Client: The target is the bacterial DNA sulfur modification protein DndE.

Target sequence: MSELTLQRIPFTTEADNRLRLLKSRTGITPNILCRLGFCLSLEEVGVPELLPEDYKQGREINRYTLLGKDDLIYVSLLLVRLQRDNISLDKVNDMFLAHVHRGIELLSARVKNVSNVGTLCQLTVLI

Starting binder: PTELEKVMNALLDAFDAEGIKVKTMDEEANDRIQSFTIELIDAEGTEYLLDLAQSPEGDIFIDLDIERPDGSHSVYPLTIKHQ

This is the structural model for those sequences.
Amino acid sequence: MSELTLQRIPFTTEADNRLRLLKSRTGITPNILCRLGFCLSLEEVGVPELLPEDYKQGREINRYTLLGKDDLIYVSLLLVRLQRDNISLDKVNDMFLAHVHRGIELLSARVKNVSNVGTLCQLTVLI
Amino acid sequence: PTELEKVMNALLDAFDAEGIKVKTMDEEANDRIQSFTIELIDAEGTEYLLDLAQSPEGDIFIDLDIERPDGSHSVYPLTIKHQ
């Protein structure tokens, strides 16, 4: 399995709550926030942890609104990262979810002390 | 209009009839996919996030997230499979 096959992207309740807070603080929709976070995670040192098997699910977002018109670009970037991490491409779905969730955590930490949305948007160079 | 646009317009008309008004609307499209992200609000301050997408295979995804002023929320996912 060498491609992303998820049609709906589940979020943990913790991730869902963080996305709601981020949207409230920034005015940016969850799908754009996730793209920013995902790119932050792809650049972060270390392999993100997989979601626990027993996580409590919050919202779902369909793949095509989440990734938008550049869907295949985000998938390609993930595949490059997996190769650099020596992770089997059979794990692409699991690793996509891990990077999305770590991305939300990384973005949340950065927004906590940022006084304006413009600084966050400068990170969009990765999109 | 595209098939997804017809679905979107029907939904927006139904929301408008109930006093739920569009705040923002963003479209993303290329030759493979089309999607809309729409924020709506009503007079009570309830916020609605409506995500619409059509996959390359023709499936239509409709996802509605409702957030009320007291912080409670509801999520309603729906898939219409292509025939």
């Amino acid at each position: 399995m060498s491609e992303l096959t998820l049609q709906r992207i589940p979020f943990t309740t913790e991730a869902d709550n963080r996305l709601r807070l981020l949207k409230s603080r920034t005015g940016i929709t969850p799908n754009i926030l996730c793209r920013l976070g995902f790119c932050l995670s792809l650049e972060e040192v270390g392999v993100p942890e997989l979601l626990p098997e027993d996580y409590k699910q919050g919202r779902e977002i369909n793949r095509y609104t989440l990734l938008g018109k550049d869907d295949l670009i985000y998938v390609s970037l993930l595949l490059v990262r997996l190769q650099r991490d020596n992770i089997s491409l059979d794990k692409v779905n699991d690793m996509f979810l891990a990077h999305v969730h770590r991305g939300i955590e990384l973005l949340s930490a950065r927004v906590k002390n940022v006084s304006n949305v413009g600084t966050l948007c400068q990170l969009t160079v990765l999109i | 209009p595209t098939e997804l646009e017809k679905v979107m317009n029907a939904l927006l008309d139904a929301f408008d009839a109930e006093g739920i008004k569009v705040k923002t609307m963003d479209e993303e499209a290329n030759d493979r996919i089309q999607s809309f992200t729409i924020e709506l609000i009503d007079a009570e301050g309830t916020e609605y996030l409506l995500d619409l997408a059509q996959s390359p295979e023709g499936d239509i995804f409709i996802d509605l997230d409702i957030e009320r002023p007291d912080g409670s929320h509801s999520v309603y996912p729906l898939t219409i499979k292509h025939q």

Consultant: Every structure and effect discussed here is predicted, and none comes from a measurement.

Client: What does Phe36→Leu + Asp51→Thr do to the binder?

Consultant: It is strongly disfavored by the calculation relative to the start. Binder Asp51, on strand 3, originally rests against target Thr65, while Phe36, on strand 2, has no lasting target contact. The mutant cannot be placed reliably, and either mutation could be responsible.

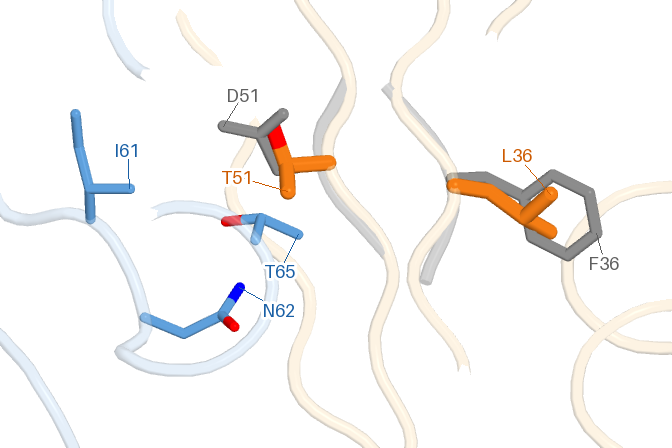
Phe36→Leu + Asp51→Thr is overlaid on the earlier pose, with old side chains gray, new ones orange, and target Ile61, Asn62 and Thr65 blue. Each close-up shows one of several predicted models, with close polar atoms joined by dashes; the text counts only contacts that most of the models share.

Client: How about Ser35→Tyr, on strand 2?

Consultant: The modelled interaction gets much weaker. The small serine only grazes target Tyr64 and Thr65, and with tyrosine no dependable binding arrangement emerges. There may be too little room for a ring.

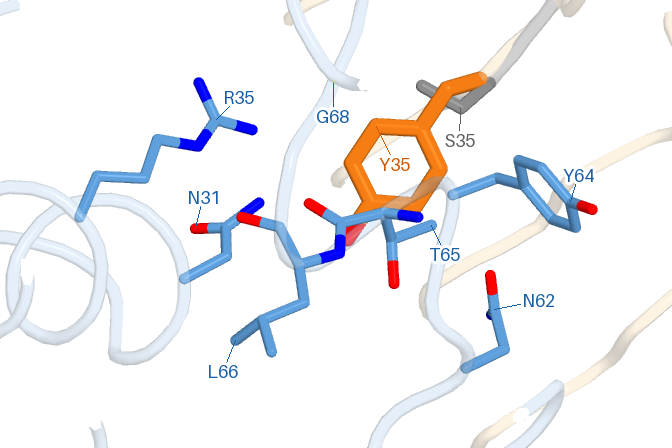
Ser35→Tyr is overlaid on the earlier pose near target Asn31, Tyr64 and Thr65.

Client: And Thr37→Val + Asp51→Asn?

Consultant: That mutant comes out far behind in the prediction. Binder Thr37, on strand 2, lies against target Thr29 and hydrogen-bonds to target Asn31. Valine has a similar shape but no hydroxyl, while asparagine at 51 removes the charge beside target Thr65. The mutant's placement is uncertain, and the two effects cannot be separated.

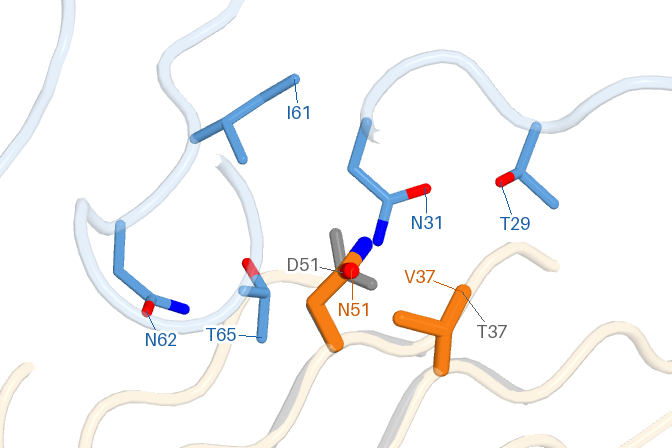
Thr37→Val + Asp51→Asn is overlaid on the earlier pose near target Thr29, Asn31 and Thr65.

Client: What about Glu67→Asp, on strand 4?

Consultant: It is expected to reduce affinity. The glutamate forms a salt bridge with target Arg20, whereas aspartate, one carbon shorter, holds no steady contact. The binder also shifts, and its Asp65 loses its own bridge to Arg20. Reach appears to matter in this design.

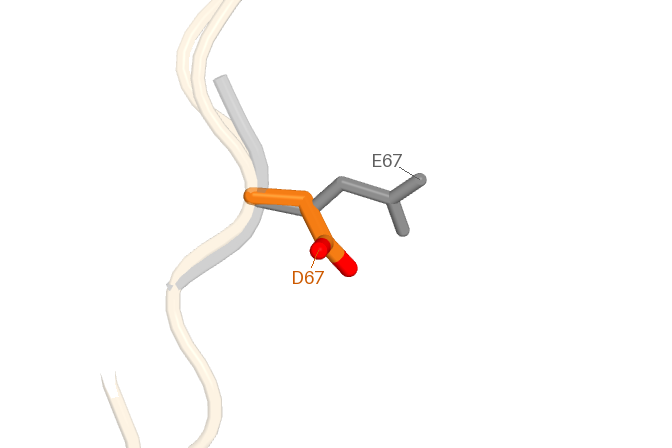
Glu67→Asp is shown with the old binder laid onto the new pose and no target residue close enough to draw.

Client: How does Phe61→Leu + His73→Ser fare?

Consultant: The calculation heavily disfavors it. Binder Phe61, on strand 4, nestles among target Gln7, Arg8, Asn62 and Tyr64, and binder His73, on strand 5, leans on target Arg20. The mutant docks differently, with neither smaller side chain keeping a regular contact. Lost ring packing is a plausible cause, at either site or both.

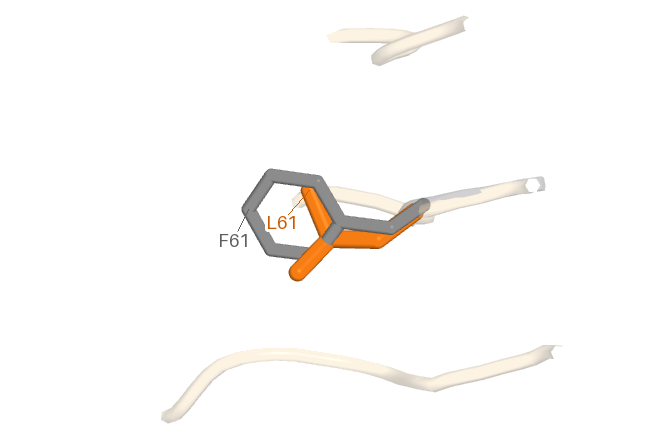
Phe61→Leu is shown with the old binder laid onto the new pose and no target residue within drawing range.

Client: What happens with Asn30→Tyr, on strand 1?

Consultant: Predicted affinity falls sharply. The asparagine hydrogen-bonds to the backbone of target Lys69, in a loop. The mutant has no trustworthy pose, perhaps because a bulky tyrosine cannot reproduce that close polar fit.

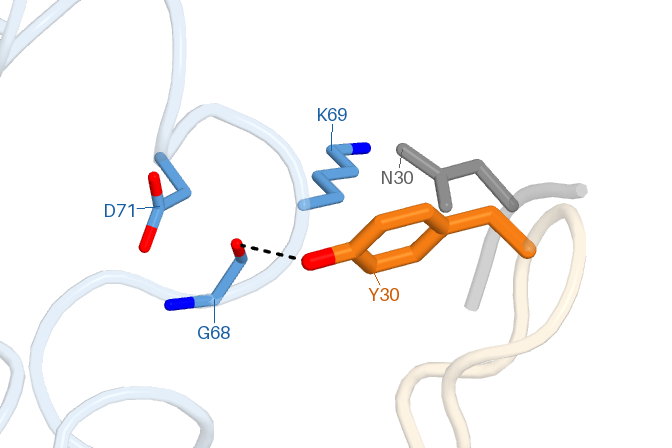
Asn30→Tyr is shown with target Gly68, Lys69 and Asp71.

Client: And Glu67→Lys?

Consultant: It falls far behind in the prediction. The acid paired with target Arg20 becomes a positive charge, and no convincing complex results. Repulsion in place of attraction is the likely reason.

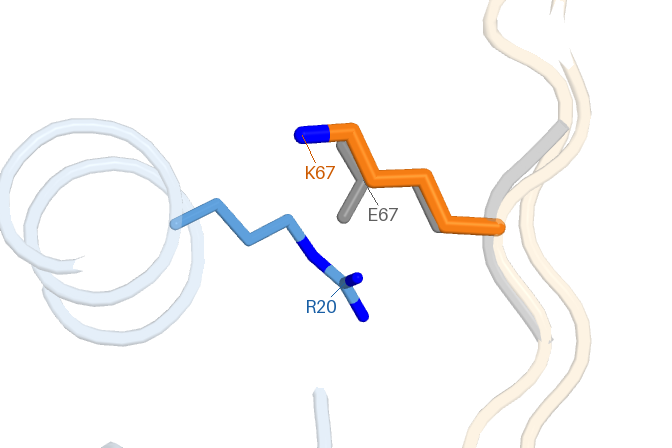
Glu67→Lys is overlaid on the earlier pose beside target Arg20.

Client: What does His73→Trp do?

Consultant: It makes the modelled interaction far weaker. Histidine sits against target Arg20, but the tryptophan mutant cannot be positioned with confidence. Tryptophan often stacks well on arginine, yet its larger ring may not fit here.

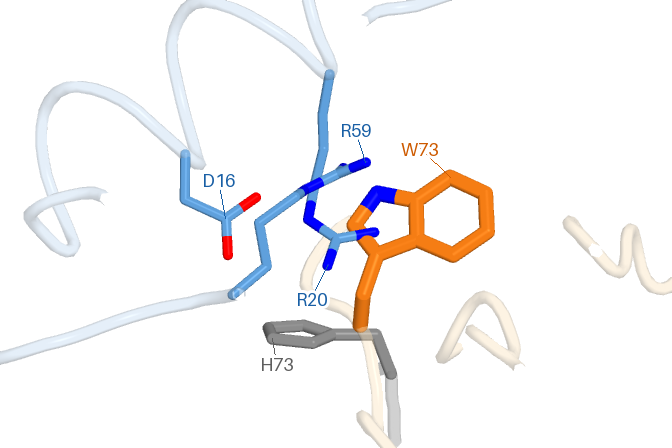
His73→Trp is overlaid on the earlier pose near target Asp16, Arg20 and Arg59.

Client: How about Asp63→Pro, on strand 4?

Consultant: It is expected to reduce affinity greatly. The aspartate makes a salt bridge with target Arg8 and a hydrogen bond with target Asn62. Proline removes the carboxylate, lacks a backbone NH and tends to distort strands. Any of these could explain why the binding mode becomes unclear.

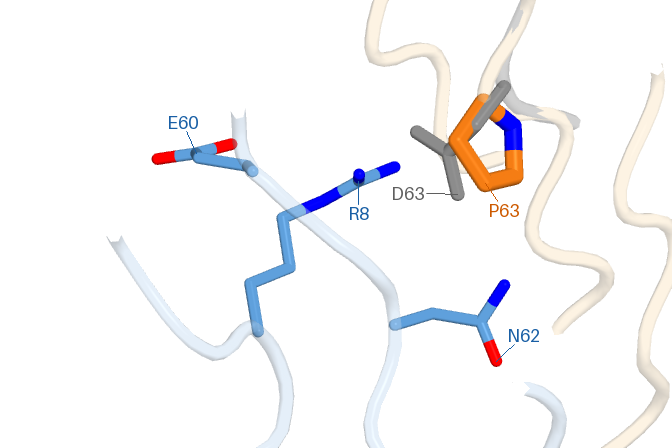
Asp63→Pro is overlaid on the earlier pose near target Arg8, Glu60 and Asn62.

Client: And Ser35→His + Phe36→Asp?

Consultant: This pair is strongly disfavored by the calculation, with no reliable placement. Histidine may crowd target Tyr64 and Thr65, which serine only brushes. Trading a hydrophobic ring for a charge at 36 might also unsettle the binder's own fold, but neither effect is isolated.

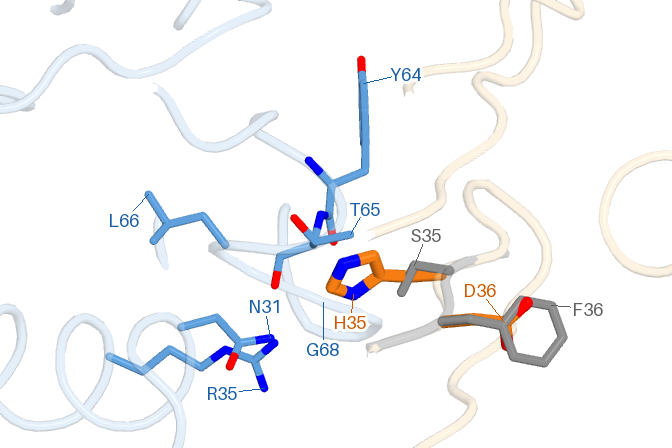
Ser35→His + Phe36→Asp is overlaid on the earlier pose near target Asn31, Tyr64 and Thr65.

Client: What about Glu67→Tyr?

Consultant: The modelled interaction weakens greatly. Tyrosine hydrogen-bonds to target Asp16 and lies against both it and Arg20, but the salt bridge is gone. Binder Glu47 gains a bridge to Arg20 while binder Asp65 loses one. Binder Asp63 settles against target Arg8 but approaches the like-charged target Glu60, and binder Thr37 and Leu49 leave target Thr29 and Pro30. The new contacts apparently fail to repay those costs.

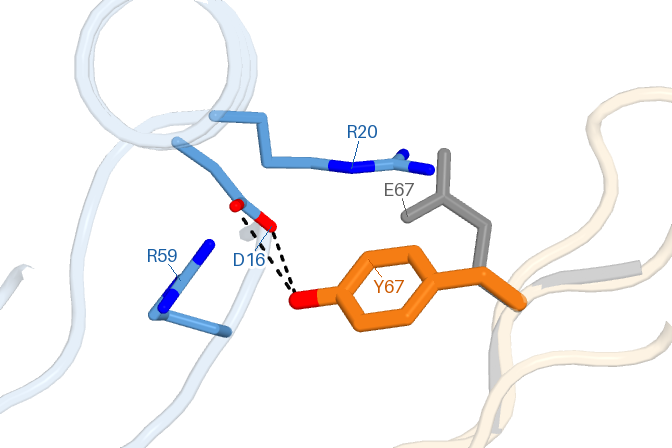
Glu67→Tyr is shown near target Asp16, Arg20 and Arg59, with the old binder laid onto the new pose.

Client: How does Ser35→Ala + Gln54→Arg fare?

Consultant: It comes out far ahead in the prediction and replaces the start as the best design so far. Alanine fits against target Thr65, which serine only skimmed, and binder Asn30 gains packing with target Lys69. A small nonpolar group may suit this spot better than a hydroxyl or a ring. Binder position 54, on strand 3, has no persistent target contact before or after, but an indirect contribution is possible, so neither mutation gets sole credit.

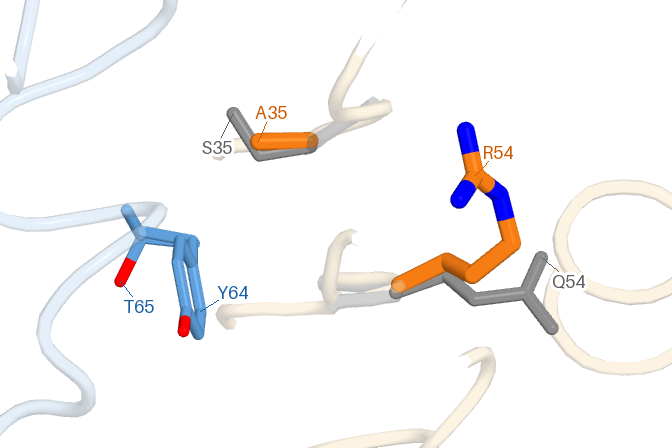
Ser35→Ala + Gln54→Arg is shown with target Tyr64 and Thr65.

Client: With both carried forward, what does Leu78→Asp do on strand 5?

Consultant: It is expected to enhance affinity and joins the best design so far. Position 78 keeps its backbone hydrogen bond to target Arg8, and the backbone of binder Ile62 gains one to the same residue. Extra negative charge near that arginine may help, although the new aspartate shows no salt bridge.

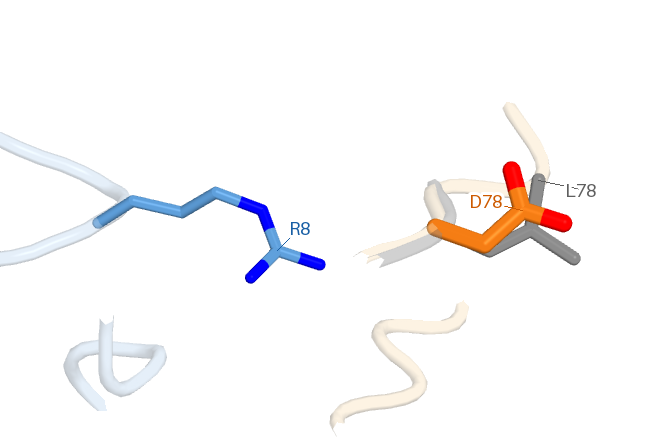
Leu78→Asp is shown with target Arg8.

Client: And Glu28→His, on strand 1?

Consultant: The calculation puts it far behind the best design so far. Glutamate forms a salt bridge with target Arg35, and it both touches target Lys69 and hydrogen-bonds to its backbone. Histidine merely rests on target Gly68, so losing those polar links is the probable cause.

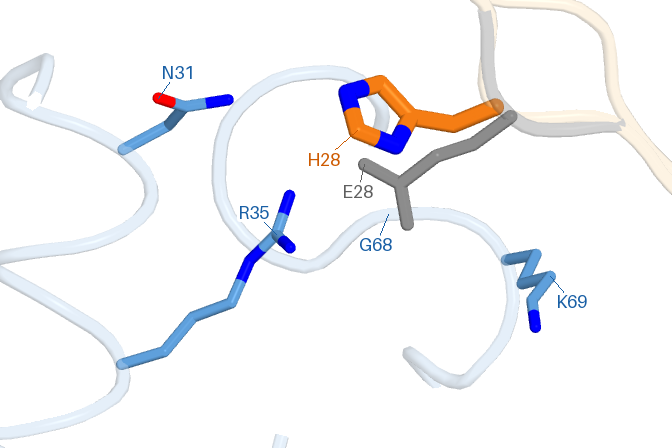
Glu28→His is shown with target Arg35, Gly68 and Lys69.

Client: What about Phe61→Leu alone?

Consultant: Predicted affinity is about the same, and the mutation is not kept. Leucine loses target Gln7 but still meets Arg8, Asn62 and Tyr64, so the ring seems dispensable here. That casts suspicion on His73→Ser in the earlier pair, though the rest of the binder has since changed.

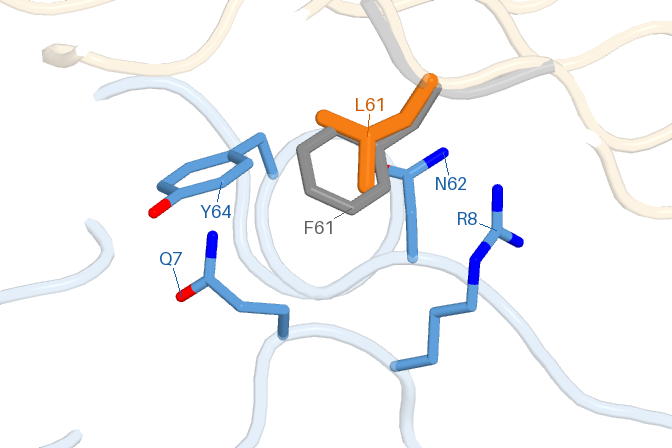
Phe61→Leu is shown with target Gln7, Arg8, Asn62 and Tyr64.

Client: How about Ala29→Lys, on strand 1?

Consultant: It comes out roughly level in the prediction, so alanine stays. Either residue makes only glancing contact with target Lys69, which may be why the added charge matters little.

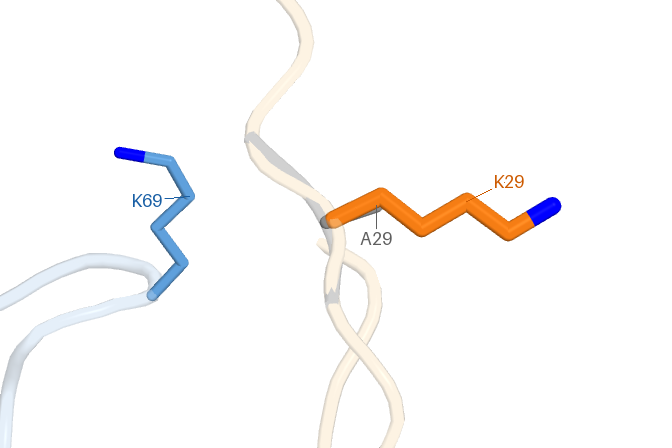
Ala29→Lys is shown with target Lys69.

Client: What does Glu67→Asp do in the best design so far?

Consultant: The modelled interaction is essentially unchanged, and glutamate is retained. This time aspartate keeps the salt bridge to target Arg20, although binder His73 loses its hydrogen bond to that arginine. The same mutation is disfavored in the starting binder, so its effect appears to depend on the surrounding design.

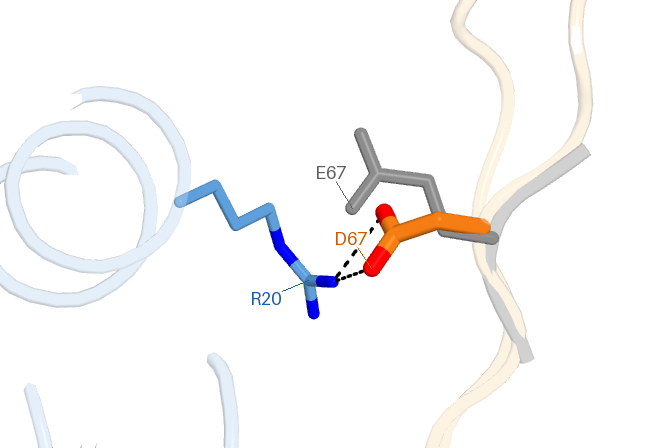
Glu67→Asp is shown with target Arg20.

Client: Which design is best overall?

Consultant: The one carrying Ser35→Ala + Gln54→Arg + Leu78→Asp. It is strongly favored over the start by the calculation, and its interface is predicted with confidence.

Final binder: PTELEKVMNALLDAFDAEGIKVKTMDEEANDRIQAFTIELIDAEGTEYLLDLARSPEGDIFIDLDIERPDGSHSVYPDTIKHQ

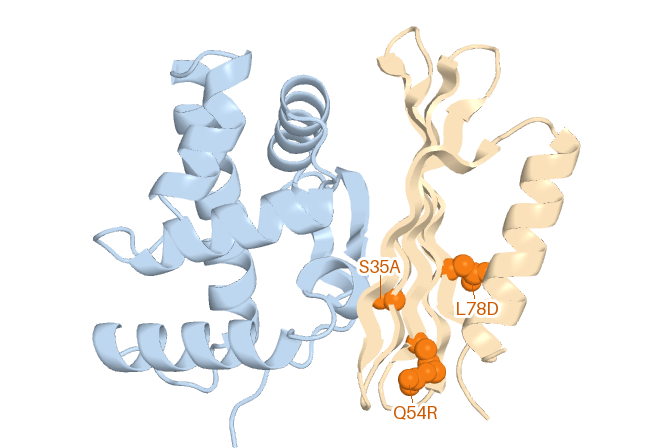
The final complex has the target in pale blue, the binder in pale orange, and the side chains that differ from the start as orange spheres.

Client: What does this target want from a binder?

Consultant: The predictions favor a sheet that presents acids to the target's basic residues. Binder Glu28 pairs with target Arg35, Glu39 with Lys23, Asp63 with Arg8, and Asp65 and Glu67 with Arg20. Binder Arg32 supplies the reverse pairing with target Asp71.

They also favor keeping the hydrogen bonds from binder Asn30, Thr37 and His73 to the target's Lys69 backbone, Asn31 and Arg20, respectively. Target Arg8 is further held by binder Thr79 and the backbones of Ile62 and Asp78, where aspartate is preferred to leucine. For packing, binder Ile33, Pro56 and a hydrophobic residue at 61, phenylalanine or leucine, gather around target Tyr64, while binder Asp51 meets target Thr65. Binder position 35 is best kept small.

In the binder, the predictions argue against large rings at 30 or 35, tryptophan at 73, proline at 63, and giving up the acids at 28 or 67.